# Designing a minibinder against a DUF4157 domain-containing protein

The target is a DUF4157 domain-containing protein, or possibly one domain of it: MIFISKYLVPNGYLGITIFPFVFLKYKGLREDTVLINHENIHLKQQLEMLIIPFYLFYGIEFLIRLFQYENSYLAYRNISFEREAFFNESNLNYIKRRKFWSFLKYLRQYDF

The starting design is a 78-residue minibinder: QSKFKKFVEDPEVLAEFFSKQGIREYRAFRDEDGNFWIKFRYRGNEVAVGLNEDGEVVEMDEEAKEFYDKMEEFAEEQ

The two are predicted to dock like this:
Amino acid sequence: MIFISKYLVPNGYLGITIFPFVFLKYKGLREDTVLINHENIHLKQQLEMLIIPFYLFYGIEFLIRLFQYENSYLAYRNISFEREAFFNESNLNYIKRRKFWSFLKYLRQYDF
Amino acid sequence: QSKFKKFVEDPEVLAEFFSKQGIREYRAFRDEDGNFWIKFRYRGNEVAVGLNEDGEVVEMDEEAKEFYDKMEEFAEEQ
């Protein structure tokens, strides 16, 4: 379920996912299918992790990456959940074929 | 009509602008109201700029204000 809110979406982001909802910063972003797919991947991640454990894992991983990269944006982009979402967001069929726990494949540092 | 109308009407102008800015990853799309949207990453932020059919700004992230000024400069050179 998608809602529009400039206030719930943090600065520097255009959408966030808080299960079962997706919040978009602007109404026009409803037509950005890549963004919508990205957030829908997060819905799957949050559901399979039983919601609250997702946020705990996400926060711990963010701190680990923040220490590793010493840069908040790099830390964000290298969280396993975000790696999965960014890598697959342009594939609009990804969710249909996504297996449970697919984010686990993204826990390792990419070797580029 | 706004100086940004070229950005809405001509994909080559938009591509040239982003190439000059060194931004390789951007997406452009239209919404159901006919507004033209440009989504990109700027200085670590995901930002969007919405333009109407006449090239007037209908939405702009504050994080993209400096980029908007660069858009103005580029448009004045065209």

The site on the target combines loop residues (K6, N11 to L14, K25, Y26, D32) with helical ones (K27 to L29, E31, T33 to L35, Y73, Y76, R77, F86). The binder meets it mainly with three strands and their neighboring loops. All substitutions below are in the binder.

Every structure and binding outcome here is a prediction, with no experimental measurement behind it.

## Trial 1: K39Y + E59R + D61E

Predicted affinity falls sharply with K39Y + E59R + D61E. In the starting design, binder K39, E59 and D61 form salt bridges with target D32, K6 and K25, respectively. Tyrosine removes the first charge and arginine reverses the second, which plausibly costs both pairings. The variant cannot be placed reliably on the target, so its contacts are unknown.

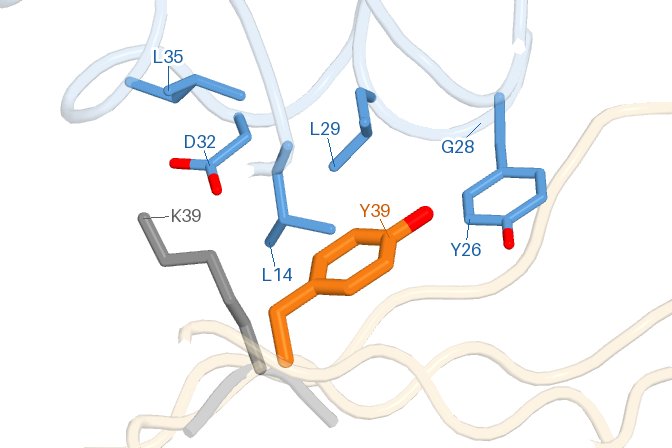
K39Y near target L14, Y26 and D32, with the old side chain in gray, the new one in orange and target residues in blue. The close-ups each come from a single predicted structure, whose polar contacts are dashed; a bond that most other predictions lack is treated as absent in the text.

## Trial 2: D33M + D61E

D33M + D61E is predicted to weaken binding. Binder D33 pairs with target K27, whereas methionine finds no lasting partner. The longer glutamate at 61 keeps the salt bridge to target K25 and still rests against Y26, but loses the hydrogen bond to that tyrosine. Either lost polar contact could explain the decline.

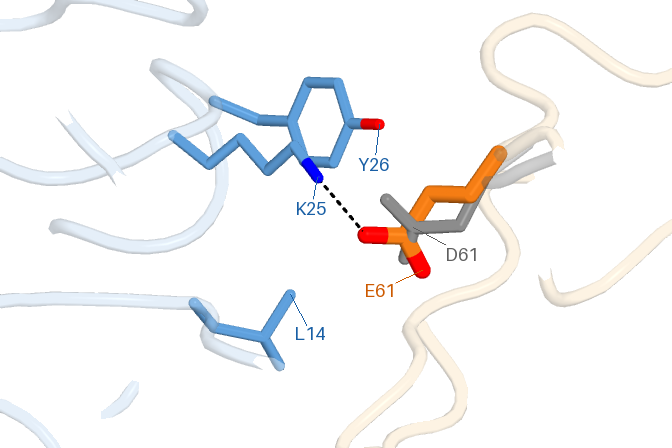
D61E beside target L14, K25 and Y26.

## Trial 3: R27E + D61R

With R27E + D61R, computed binding goes down steeply. Binder R27 originally pairs with target D32 and lies against V34, while binder D61 pairs with target K25. Each substitution would turn an attraction into a repulsion, though that remains an inference because the variant has no trustworthy bound structure.

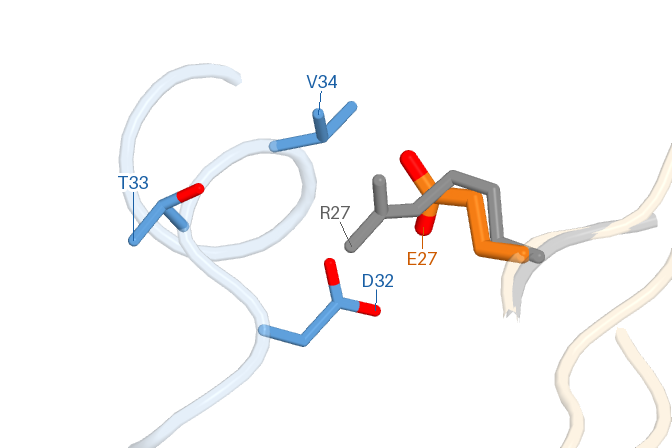
R27E near target D32, T33 and V34, with the variant laid onto the earlier design's pose.

## Trial 4: E46R + E59R

The E46R + E59R variant is far less likely to bind, by the model. Binder E46, on the third strand, touches target L14 and makes a backbone-to-backbone hydrogen bond with G12. Arginine may be a poor match for that leucine, and at 59 it would face the positive target K6. The docking is too uncertain to tell which matters.

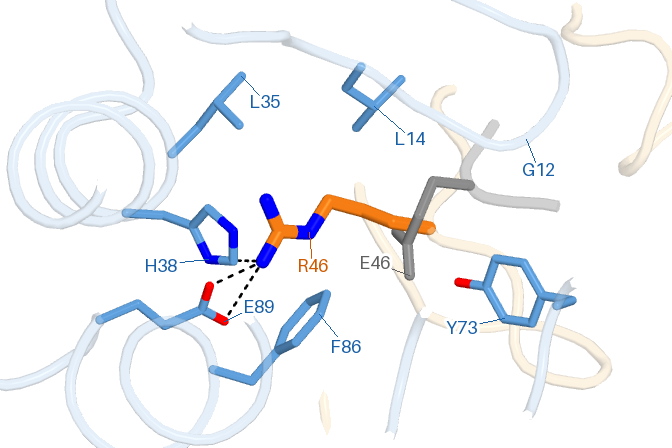
E46R with target G12, L14, Y73 and F86 among the surrounding residues.

## Trial 5: F29L + D33R

F29L + D33R is far inferior by the score. Binder F29 spreads its ring across target L29, E31 and D32, a surface that leucine would probably cover less fully. Arginine at 33 also puts a positive charge where aspartate had paired with target K27. Again, no dependable complex emerges to check these ideas against.

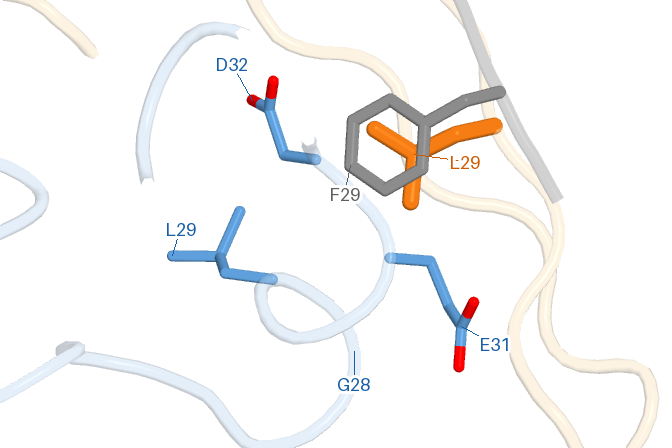
F29L next to target G28, L29, E31 and D32.

## Trial 6: K6I + E32K

Predicted affinity rises with K6I + E32K. Binder position 6, in the first helix, makes no persistent target contact with either side chain. Binder E32, however, sits close to the like-charged target E31, and lysine replaces that pairing with a packing contact. Relief of repulsion is the likely explanation, although an indirect contribution from I6 is possible. Both substitutions carry forward into the best design so far.

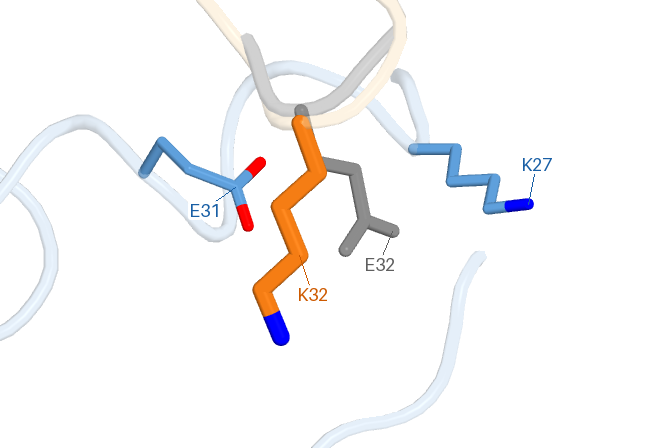
E32K near target K27 and E31.

## Trial 7: F29M + D61S + E63D

F29M + D61S + E63D is predicted to weaken binding greatly. Methionine at 29 still reaches target L29, E31 and D32 but loses the ring's contact with G28. Serine at 61 hydrogen-bonds to target Y26 and gives up the K25 salt bridge. At 63, the shorter aspartate only grazes target N11 and G12, where glutamate sat against N11. These losses may add up.

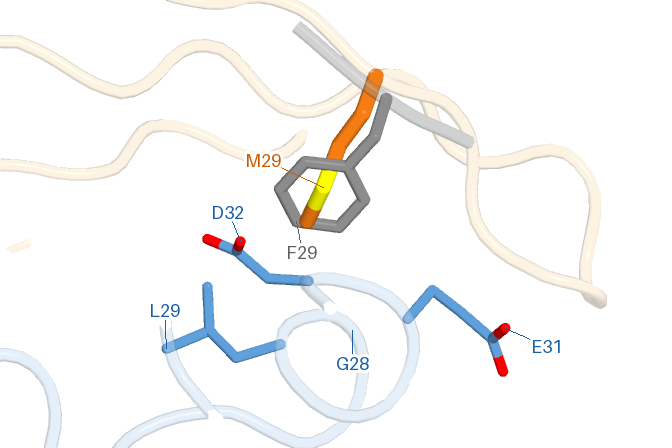
F29M against target G28, L29, E31 and D32.

## Trial 8: K39R + E46F

Computed binding goes up with K39R + E46F. Arginine at 39 preserves the lysine's contact with target L14 and its salt bridge to D32. Phenylalanine at 46 keeps the G12 backbone bond and the L14 contact, and extends to target Y73 and F86. Elsewhere, binder E25 gains a hydrogen bond to target Y73, while binder E63 leaves target N11.

Trading a carboxylate for a ring among hydrophobic neighbors looks like the main benefit, though the pair is tested together. Both substitutions are kept.

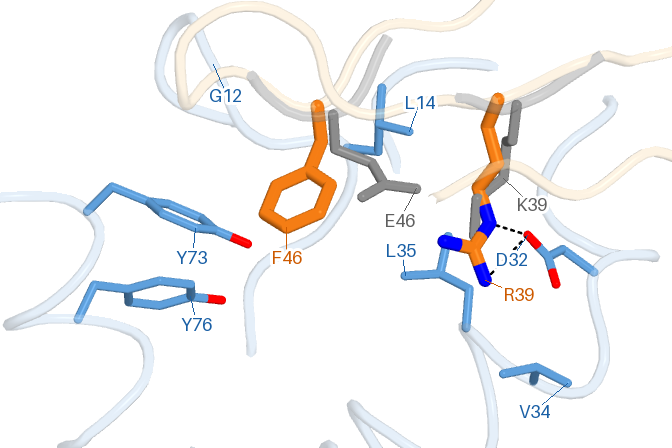
E46F and K39R with target L14, D32, Y73 and Y76 among their neighbors.

## Trial 9: F4A + E25D + M60P

F4A + E25D + M60P is superior by the score. Binder position 4 stays off the interface. Shortening binder E25 actually removes a hydrogen bond to target Y73 and a salt bridge to R77, and position 60 merely shifts from brushing target Y26 to brushing K6.

Those contacts do not explain the gain. Nearby, binder R27 adds a hydrogen bond to target T33, and binder E63 returns to target N11 and bonds to the G12 backbone, while binder D61 loses target K25. Proline may stiffen its loop in a useful shape. All three substitutions join the best design so far.

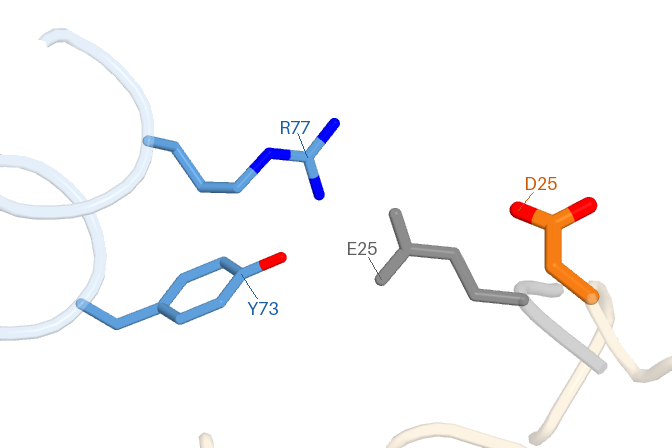
E25D near target Y73 and R77.

## Trial 10: F36L + E53K

F36L + E53K leaves predicted affinity about the same. Binder position 36 is on the second strand and 53 is in a loop, and neither holds a target contact before or after. That fits the indifference to a smaller side chain and a reversed charge. Neither is kept.

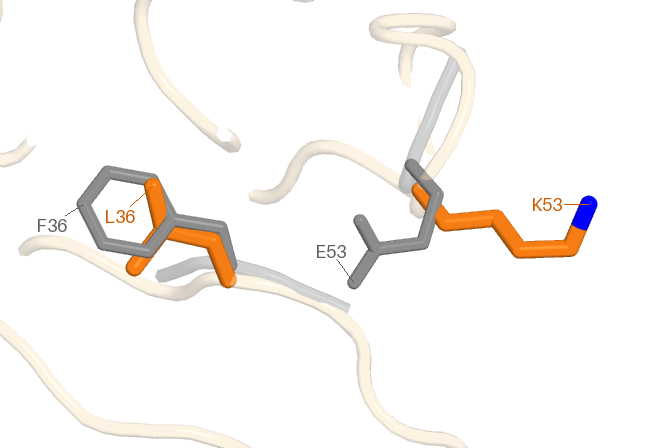
F36L and E53K, with no target residue close enough to draw.

## Trial 11: D31H + P60Q

The D31H + P60Q variant is less likely to bind, by the model. Binder D31 lies against target G28 and E31, while histidine trades the E31 contact for K27, hydrogen-bonding to its backbone. Glutamine at 60 only skims target Y26.

Binder D33 and D61 recover salt bridges to target K27 and K25, but binder R27, F29 and K32 lose target T33, L29 and E31, respectively. A disturbed first strand or the loss of proline could outweigh the gains.

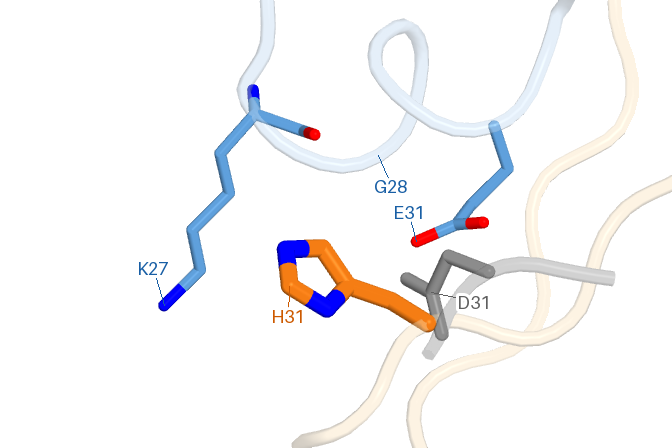
D31H beside target K27, G28 and E31.

## Trial 12: R43K + E53K

Computed binding holds roughly level with R43K + E53K. Both are binder loop positions without a regular partner on the target, and the lysines acquire none. Added positive charge away from the interface seems to offer little, and the best design so far stands.

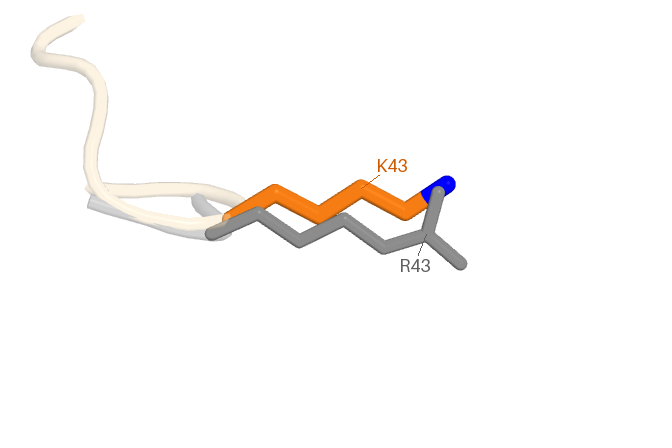
R43K, with no target residue near enough to show.

## Trial 13: W37Y + F46D

Predicted affinity falls a long way with W37Y + F46D. Binder W37 covers target Y26 and G28, but the smaller tyrosine reaches only G28. In the best design so far, binder F46 nestles among target G12, Y13, L14, Y73, Y76 and F86. Aspartate retains just L14 and the G12 backbone bond. Both substitutions strip away aromatic packing, a likely cause of the drop.

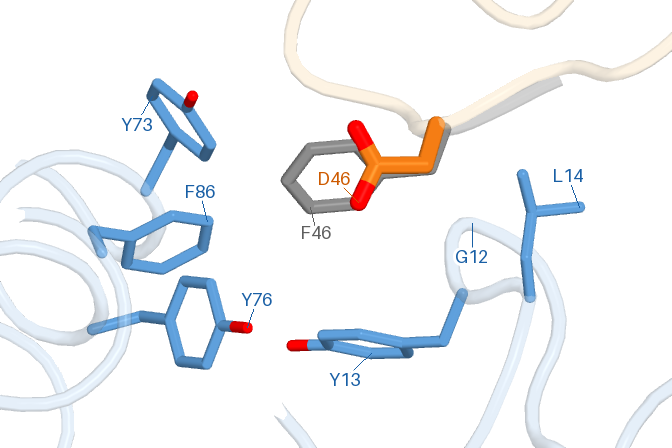
F46D among target G12, Y13, L14, Y73, Y76 and F86.

## Trial 14: R39T + E63F

R39T + E63F is about equal by the score. Threonine at 39 still touches target L14 and replaces the D32 salt bridge with a hydrogen bond. Phenylalanine at 63 rests on target N11 and G12, giving up glutamate's bond to the G12 backbone and its salt bridge to K25. Binder D61 takes over target K25 and binder D33 pairs with target K27, which may compensate. The substitutions are not adopted.

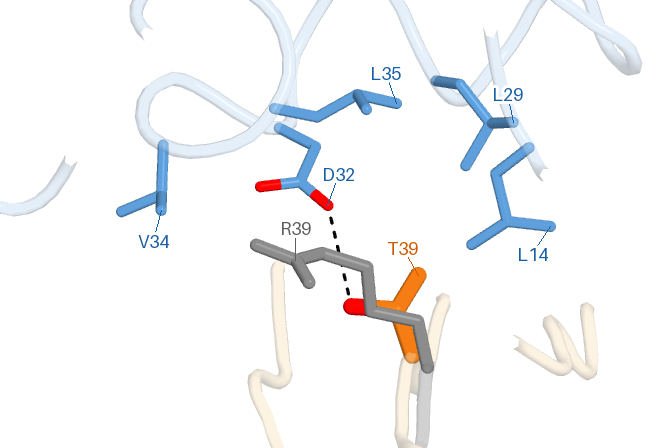
R39T near target L14, L29, D32, V34 and L35.

## Trial 15: V47F + P60W

Computed binding goes down with V47F + P60W. Binder position 47 has only a glancing contact with target L14, even as phenylalanine. Position 60 gains a hydrogen bond to target Y26 that involves the backbone, and binder D61 regains target K25. However, binder F46 loses target Y13 and Y76, and binder R27 loses T33. The added bulk may nudge the binder out of its closer fit.

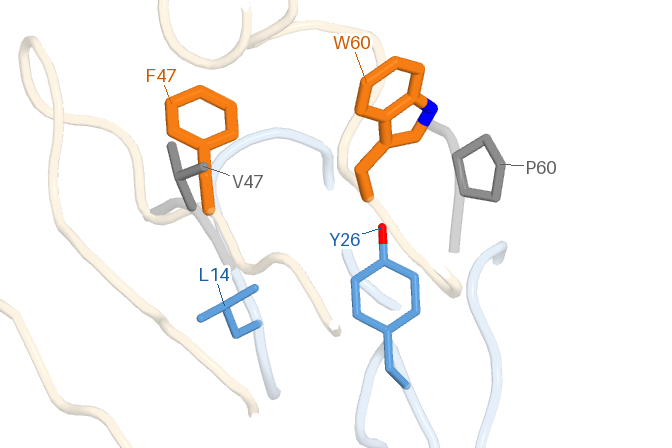
P60W and V47F near target L14 and Y26, with the old binder laid onto the new pose.

## Trial 16: V47L + D54N

V47L + D54N is predicted to leave binding essentially unchanged. Leucine at 47 grazes target L14 just as valine does, and binder loop position 54 remains without a partner. Binder D61 picks up a salt bridge to target K6, and binder R41 no longer sits close to target R77, but neither shift brings a clear benefit. The best design so far stays.

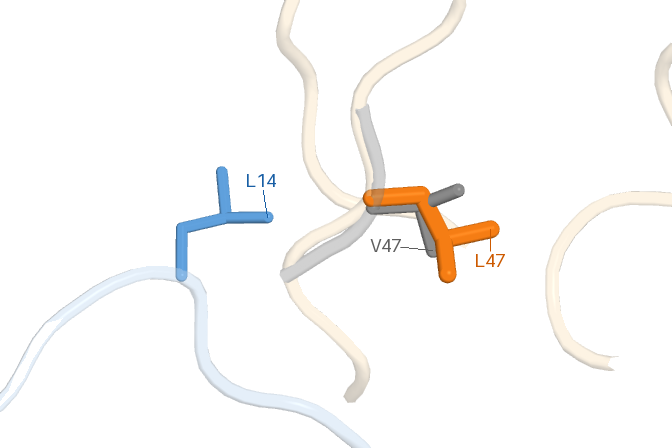
V47L beside target L14.

## Trial 17: F46W + D61E

The F46W + D61E variant is much less likely to bind, by the model. Tryptophan at 46 keeps target L14 and the G12 backbone bond but loses Y13, Y73, Y76 and F86. Glutamate at 61 gains the target K25 salt bridge and keeps its hydrogen bond to Y26, though it no longer lies against that ring.

As with aspartate in trial 13, position 46 loses its aromatic neighbors. This suggests that the pocket selects for shape as well as hydrophobicity, although D61E may share the cost.

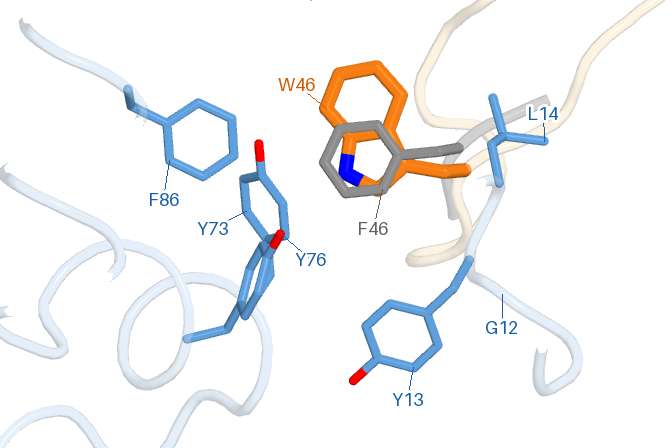
F46W with target G12, Y13, L14, Y73, Y76 and F86.

## Trial 18: W37Y + E63Y

W37Y + E63Y is predicted to weaken binding severely. Tyrosine at 37 again loses target Y26. Tyrosine at 63 touches target N11 but lacks glutamate's links to G12 and K25, and binder R41 loses its hydrogen bond to target Y73. Since a ring at 63 is tolerated in trial 14 and both W37Y variants fare badly, the missing tryptophan is the stronger suspect.

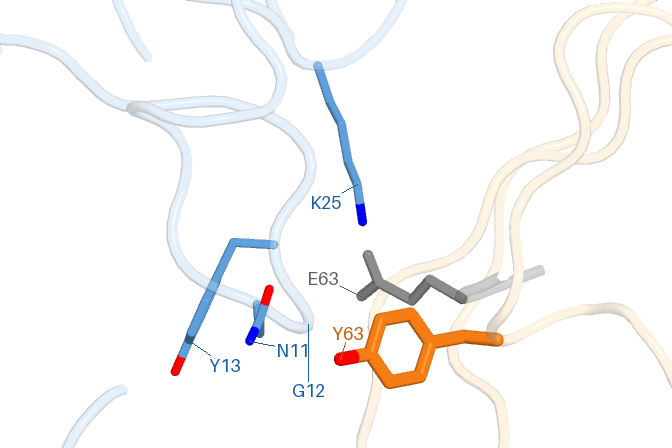
E63Y near target N11, G12, Y13 and K25.

## Trial 19: R41F + P60G + D61E

R41F + P60G + D61E is inferior by the score. Phenylalanine at 41 still contacts target Y73 and avoids the like charge of R77, but cannot make arginine's hydrogen bond to Y73. Glycine at 60 hardly meets the target. Glutamate at 61 engages target K25 and Y26 extensively, yet binder E63 loses target N11 and G12. A looser loop or the missing Y73 bond may outweigh what E61 adds.

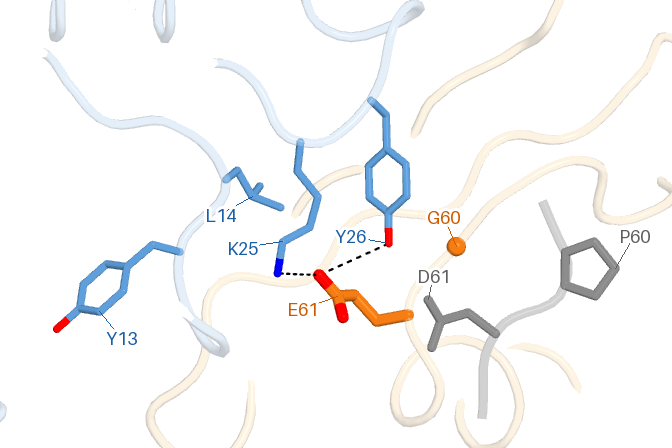
D61E and P60G near target Y13, L14, K25 and Y26, with the old binder laid onto the new pose.

## The final design

The best design overall comes from trial 9 and carries F4A + K6I + E25D + E32K + K39R + E46F + M60P. It is predicted to bind far more strongly than the start, with a confidently modelled interface.

Its sequence is: QSKAKIFVEDPEVLAEFFSKQGIRDYRAFRDKDGNFWIRFRYRGNFVAVGLNEDGEVVEPDEEAKEFYDKMEEFAEEQ

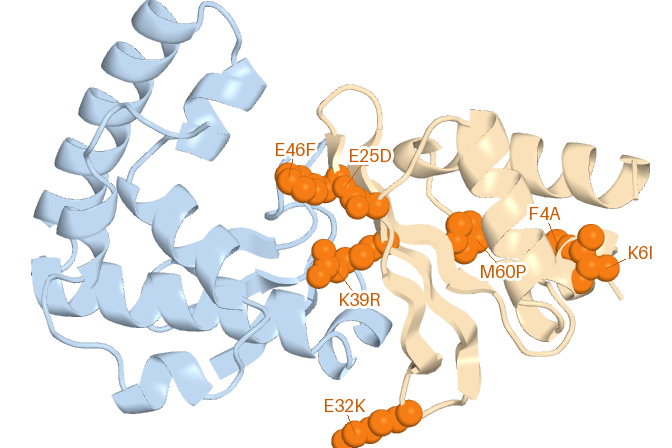
The final complex, with the target in pale blue, the binder in pale orange and side chains that differ from the start as orange spheres.

## What this target wants

The predictions favor three aromatic anchors on the binder's strands. F46 fills the pocket lined by target Y13, L14, Y73, Y76 and F86 while its backbone bonds to G12. W37 covers target Y26 and G28, and F29 spans target G28, L29, E31 and D32. Every variant replacing one of these does much worse, though always alongside other substitutions.

Around them, the predictions favor complementary charges. Binder R27 and R39 face target D32, with threonine tolerated at 39 in one combination, and binder K32 suits target E31. Acidic binder residues at 59, 61 and 63 meet target K6, K25 and Y26, with 63 the most forgiving. Binder R41 supplies a hydrogen bond to target Y73, and proline is the preferred residue at 60.

The modelled results argue against reversing charges at the interface's salt bridges, resizing the aromatic anchors or lengthening D61. Binder positions 36, 43, 53 and 54 have little predicted effect in the substitutions tried.